The target is a bacterial DUF402 domain-containing protein.

Target sequence: MSEPGRVAIHYRRPPDRLRVYDQRVVLEREDVIVTLSEPVELRHPMTLDETVMLEQDSIVVWFTFPGLWHDIGRFHRADGTFSGLYANILTPVRIDGRRWDTTDLYLDVWWPPGAPIRVLDEDELEDALAAGHIDEARASRAREEAVRIVDLAVDGRWPPPVVKEWTLARALNAVDGSGRGAD

Starting minibinder sequence: MKYLLIGVIKNKNPTEEEIEKGKKEFQKKVKEYLKKYGLSKKPSLKEIIKNEKTGRVFFLYSVDS

All structures here are computed models, and all binding outcomes are predicted from them rather than measured.

## Design 1: Three loop positions

The binder's Asn11 changes to Lys, Asn13 to Asp and Lys53 to Glu. None of the original loop residues holds a steady contact with the target. The binder with these edits is predicted to outbind the starting sequence by a wide margin, and it becomes the parent sequence for further edits.

Glu53 forms a salt bridge with target Arg148, and binder Ile49 now rests against target Val147. Replacing a positive charge with a negative one near an arginine plausibly explains the gain, although the other two edits may contribute.

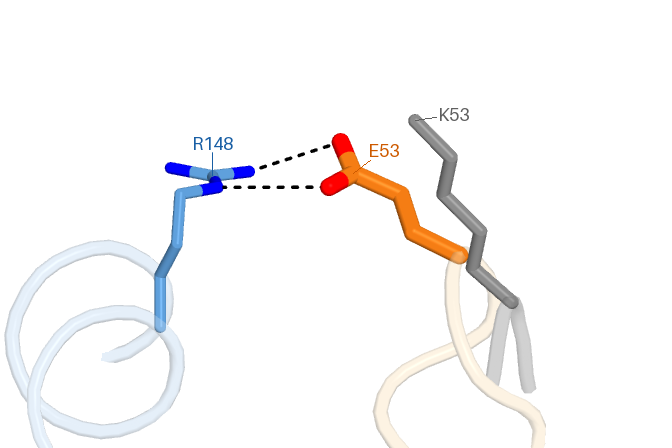
Lys53 to Glu beside target Arg148, with the old side chain gray, the new one orange and the target residue blue. Only one of the repeated predictions is pictured each time, with dashes for its possible hydrogen bonds; only those that persist from model to model count as bonds in the text.

## Design 2: Positions 3, 51 and 53

The edits are Tyr3 to Phe, Asn51 to Lys and Glu53 to Arg. Tyr3, on the binder's first strand, lies against target Leu48, Asp49, Arg118 and Leu120 and hydrogen-bonds to Asp49. Asn51 hydrogen-bonds to target Asp151, while Glu53 pairs with target Arg148. This mutant is expected to bind far less avidly than the parent sequence and is dropped.

No reliable binding pose emerges. Losing the tyrosine hydroxyl and placing a positive charge near target Arg148 are both possible causes.

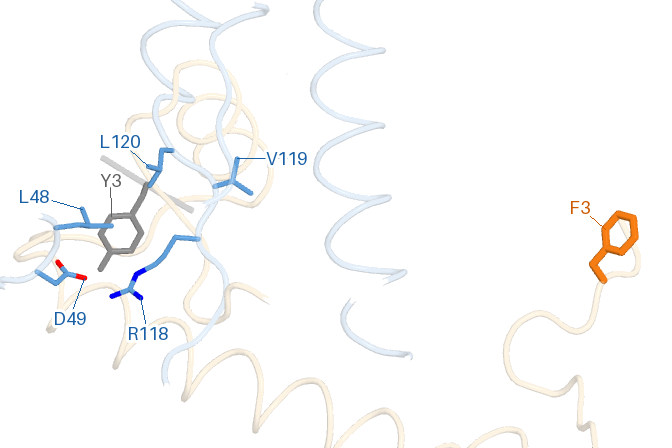
Tyr3 to Phe, overlaid on the parent pose, with target Leu48, Asp49, Arg118 and Leu120.

## Design 3: Position 49

Ile49, a second-strand residue touching target Val147, changes to Phe. The edit is predicted to be roughly affinity-neutral, so the parent sequence stays.

Phe49 also touches Val147. Binder Lys10 gains a hydrogen bond to the backbone of target Val154, while binder Asn51 and Thr54 lose theirs to target Asp151. These changes may offset each other.

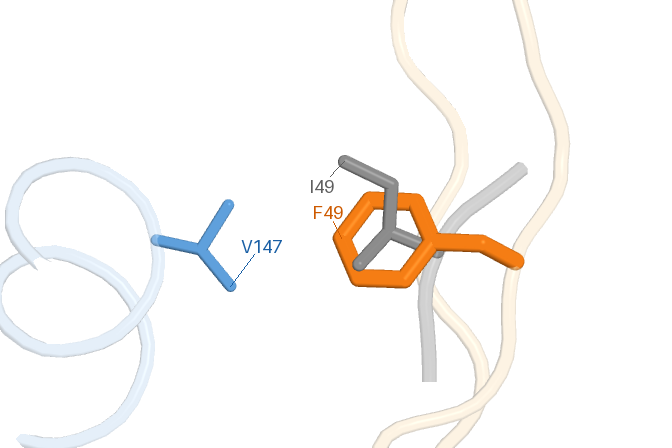
Ile49 to Phe beside target Val147.

## Design 4: Positions 3, 39 and 58

Tyr3 changes to Gln, Leu39 to Arg and Phe58 to Leu. Tyr3 and the loop residue Leu39 both touch target Asp49, and Phe58, on the third strand, covers target Val147, Val150 and Asp151. The binder with these edits is predicted to underperform the parent sequence and is set aside.

Gln3 hydrogen-bonds to target Asp49 and Arg118 but no longer reaches Leu120. Arg39 pairs with target Glu50, and Leu58 touches only target Val150. The new polar contacts probably cannot repay the packing lost with the aromatic rings.

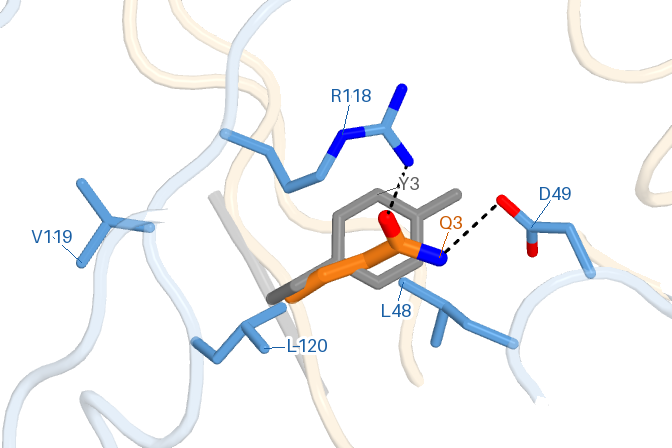
Tyr3 to Gln among target Leu48, Asp49, Arg118 and Leu120.

## Design 5: Position 58

Phe58, lying against the target helix at Val147, Val150 and Asp151, changes to Ile. The mutant is expected to bind less avidly than the parent sequence, which is retained.

Ile58 reaches only Val147. Nearby, binder Ile49 loses contact with target Val147, and binder Thr54 with target Asp151. A short, branched side chain seems to cover this surface less well than a flat ring can.

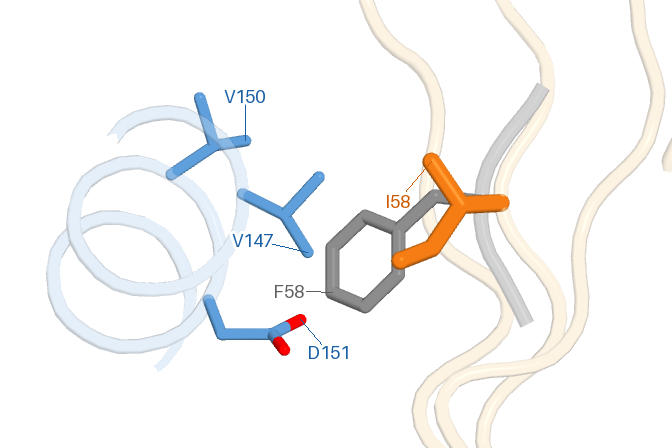
Phe58 to Ile against target Val147, Val150 and Asp151.

## Design 6: Position 56

Arg56, which forms salt bridges from the third strand to target Asp151 and Asp155, changes to His. The edit is predicted to be strongly affinity-reducing and is not kept.

His56 offers only a hydrogen bond to Asp151. Histidine is shorter than arginine and mostly uncharged, so it probably cannot satisfy both carboxylates. A new salt bridge from binder Lys10 to target Asp155 apparently does not compensate.

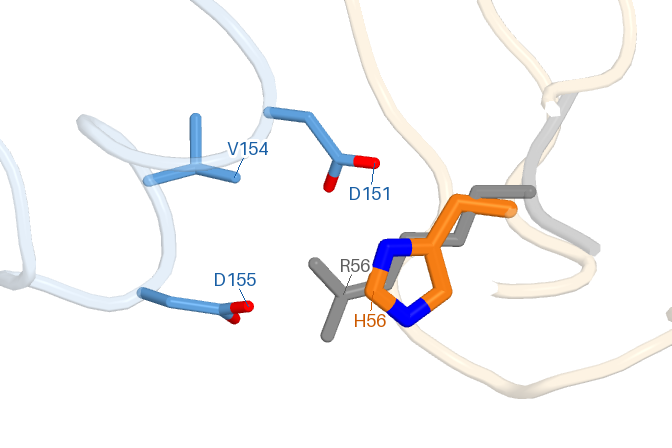
Arg56 to His near target Asp151, Val154 and Asp155.

## Design 7: Positions 3, 49 and 53

Tyr3 changes to Arg, Ile49 to Leu and Glu53 to Arg. On the target, the old residues contact the patch around Arg118, Val147 and Arg148, respectively. The binder with these edits is predicted to fall far short of the parent sequence and is discarded.

Its position on the target is uncertain. Each new arginine would sit near a target arginine, so charge repulsion is a reasonable guess.

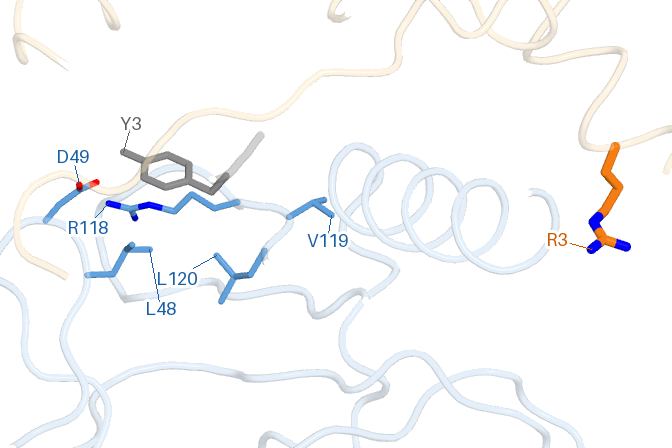
Tyr3 to Arg, overlaid on the parent pose, with target Leu48, Asp49, Arg118 and Leu120.

## Design 8: Position 51

Asn51, which hydrogen-bonds from the second strand to target Asp151, changes to Leu. The mutant is expected to bind more avidly than the parent sequence and replaces it.

Leu51 nestles against target Val147, Arg148 and Asp151, although binder Ile49 and Thr54 lose contacts. Even charged residues have nonpolar carbons along their side chains, and covering that surface appears to be worth more here than the hydrogen bond.

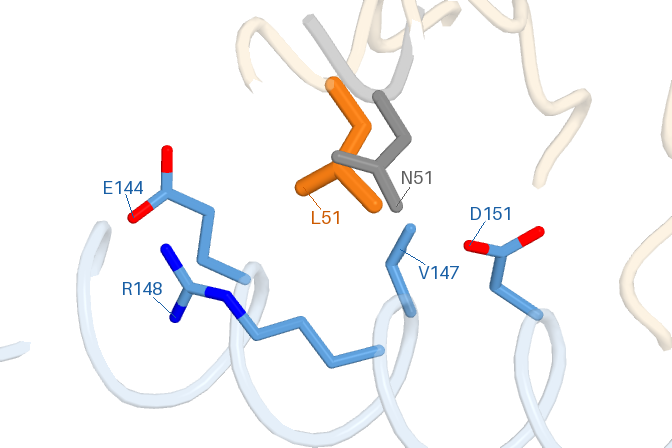
Asn51 to Leu with target Glu144, Val147, Arg148 and Asp151.

## Design 9: Position 60

Leu60, a third-strand residue that only grazes target Val147, changes to Phe. The edit is predicted to reduce affinity sharply, and the parent sequence stands.

The model cannot place this binder reliably, so contacts offer no explanation. The larger ring may crowd the interface or the binder's own fold.

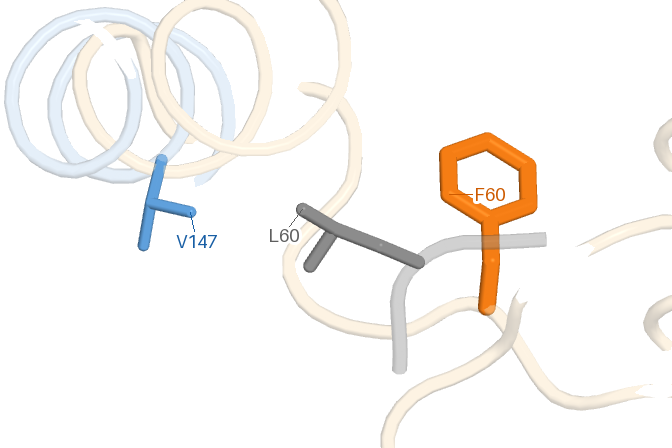
Leu60 to Phe, overlaid on the parent pose, near target Val147.

## Design 10: Histidine at position 58

Phe58, now touching target Val147 and Asp151, changes to His. The binder with this edit is predicted to underperform the parent sequence by a wide margin, so Phe58 stays.

No dependable complex is obtained. The smaller, more polar ring presumably supplies too little hydrophobic surface in these surroundings.

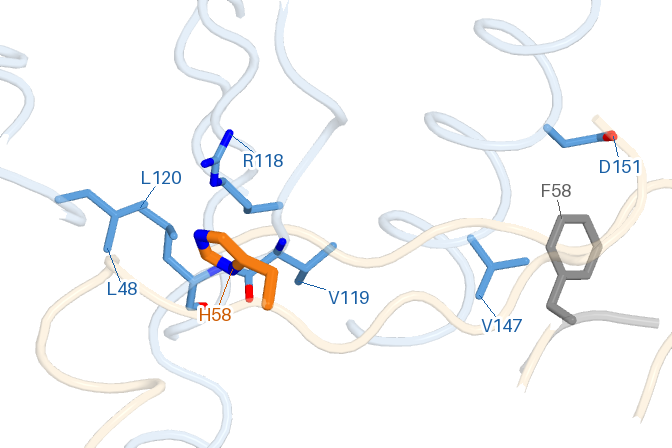
Phe58 to His, overlaid on the parent pose, with target residues including Val147 and Asp151.

## Design 11: Positions 45, 49 and 58

Leu45 changes to Phe, Ile49 to Phe and Phe58 to His. Leu45, on the second strand, has no lasting target contact. Ile49 just brushes target Arg143 and Val147, and Phe58 rests on target Val147 and Asp151. The mutant is expected to bind more avidly than the parent sequence, and all three edits are carried forward.

Phe49 covers target Glu144 and Val147, while His58 preserves the old ring's contacts and adds a hydrogen bond to target Asp151. Phe45 makes no steady contact. Elsewhere, binder Tyr37 gains a hydrogen bond to target Gly114, and binder Leu51 withdraws from target Val147 and Arg148.

Taken singly in earlier designs, Phe49 is about neutral and His58 is strongly unfavorable. Perhaps Phe49 supplies the hydrophobic cover that histidine lacks, but a role for Phe45 cannot be excluded.

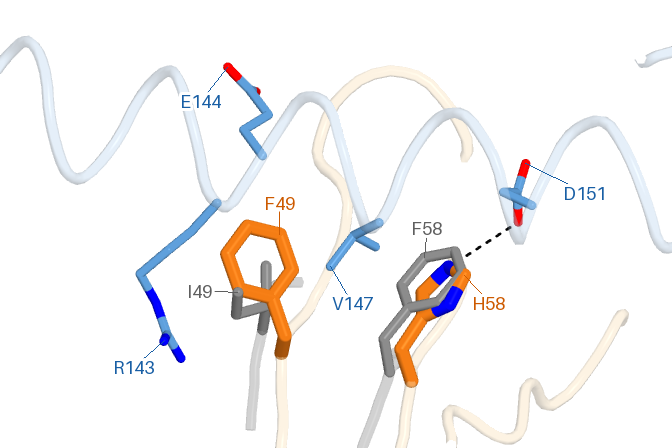
Phe58 to His and Ile49 to Phe with target Arg143, Glu144, Val147 and Asp151.

## Design 12: Position 1

The N-terminal Met1, which touches target Leu48, changes to Arg. The edit is computed to be essentially affinity-neutral and is not adopted.

Arg1 keeps that contact and adds a salt bridge to target Asp121. An ion pair at a mobile chain end may gain little over interactions with water.

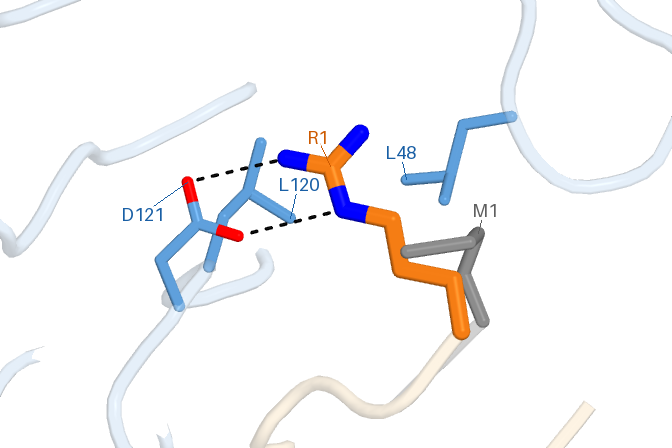
Met1 to Arg near target Leu48, Leu120 and Asp121.

## Design 13: Positions 9, 29 and 60

Ile9 changes to Val, Lys29 to Glu and Leu60 to Phe. Ile9 in the first strand and Lys29 in the helix have no steady target partners, and Leu60 skims target Arg143 and Val147. This binder is predicted to trail far behind the parent sequence and is dropped.

Its pose is unreliable. Phe60 is the likeliest cause, since it has the same effect alone in Design 9.

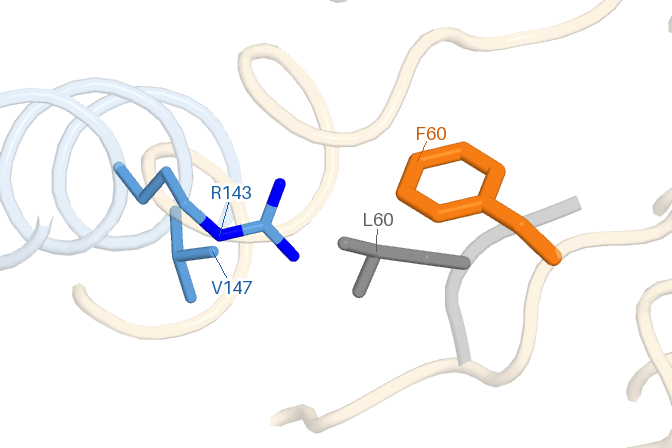
Leu60 to Phe, overlaid on the parent pose, near target Arg143 and Val147.

## Design 14: Positions 9, 31 and 52

Ile9 changes to Val, Lys31 in the helix to Glu, and Glu52 in a loop to Lys. None consistently touches the target. The mutant is expected to bind much as the parent sequence does and is not kept.

The new residues also lack steady contacts, which probably explains why even charge reversals are tolerated. The tolerance of Val9 further implicates Phe60 in Design 13.

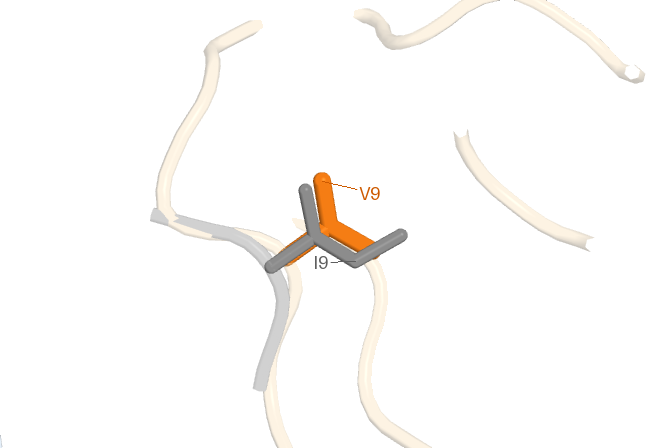
Ile9 to Val, with no target residue close enough to draw.

## Design 15: Positions 48, 51 and 56

Ile48 changes to Val, Leu51 to Ile and Arg56 to His. Ile48, on the second strand, has no regular target contact, Leu51 touches target Asp151, and Arg56 bridges target Asp151 and Asp155. The combination is predicted to be strongly affinity-reducing and is rejected.

Val48 gains no partner, and Ile51 meets target Val147, Arg148 and Asp151. His56 hydrogen-bonds to Asp151 but forms no salt bridges. As in Design 6, their loss probably dominates.

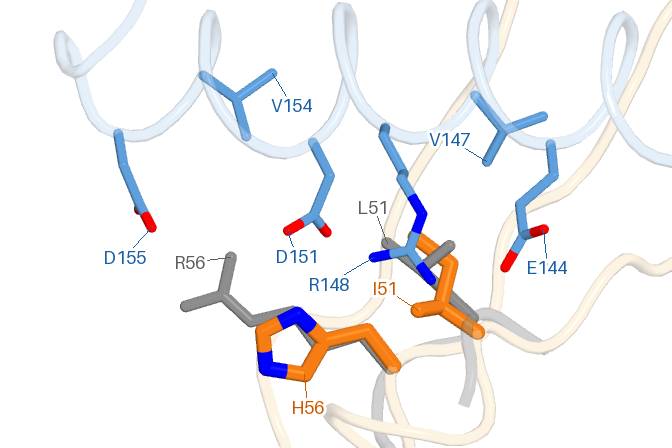
Leu51 to Ile and Arg56 to His with target Val147, Arg148, Asp151 and Asp155.

## Design 16: Position 37

Tyr37, a helix residue that hydrogen-bonds to the backbone of target Gly114, changes to Phe. The binder with this edit is predicted to roughly match the parent sequence, which is retained.

Phe37 only lightly touches target Gly114 and Ala115, and binder Lys41 loses its salt bridge to target Asp49. Neither lost interaction appears essential.

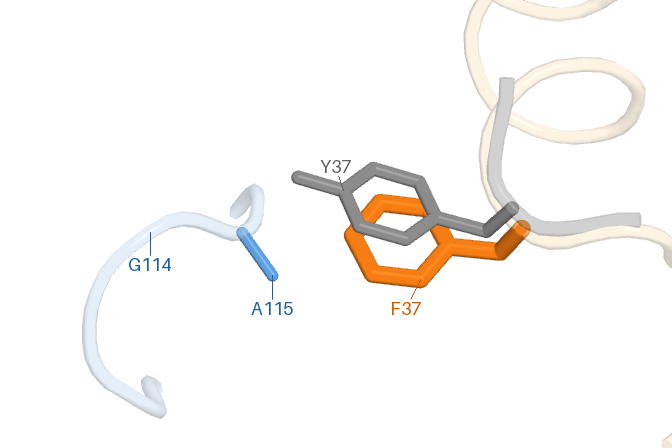
Tyr37 to Phe beside target Gly114 and Ala115.

## What the target wants from a binder

Design 11 is the best overall and is predicted to bind far better than the starting sequence. It carries Asn11 to Lys, Asn13 to Asp, Leu45 to Phe, Ile49 to Phe, Asn51 to Leu, Lys53 to Glu and Phe58 to His.

Final sequence: MKYLLIGVIKKKDPTEEEIEKGKKEFQKKVKEYLKKYGLSKKPSFKEIFKLEETGRVHFLYSVDS

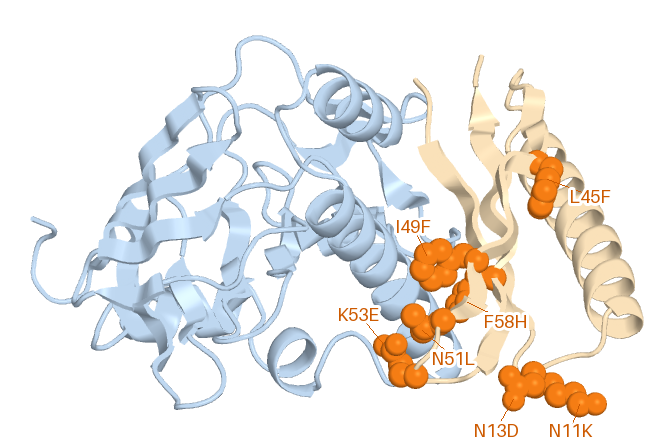
The final complex, with the target pale blue, the binder pale orange and side chains that differ from the start shown as orange spheres.

The predictions favor a binder that complements the charges of the target helix and covers its nonpolar surface. This calls for a long, positive Arg56 opposite target Asp151 and Asp155, and probably an acidic Glu53 opposite target Arg148. Binder position 51 does better with hydrophobic Leu than with Asn. Position 58 favors a ring against target Val147 and Asp151, with His succeeding only alongside Phe45 and Phe49.

The binder's first strand provides another attachment in the models. Leu4 pairs backbone to backbone with target Val119, while Ile6 and Val8 cover target Val150 and Val154, although no edit tests these positions. Tyr3 combines aromatic packing with a hydrogen bond to target Asp49 and seems worth keeping, though it is only ever changed alongside other residues.

Edits at binder positions 1 and 37 make little predicted difference. The predictions disfavor His at 56, Ile or an unaccompanied His at 58, bulky Phe at 60 and, less certainly, positive charges at 3 and 53, where the target presents arginines of its own.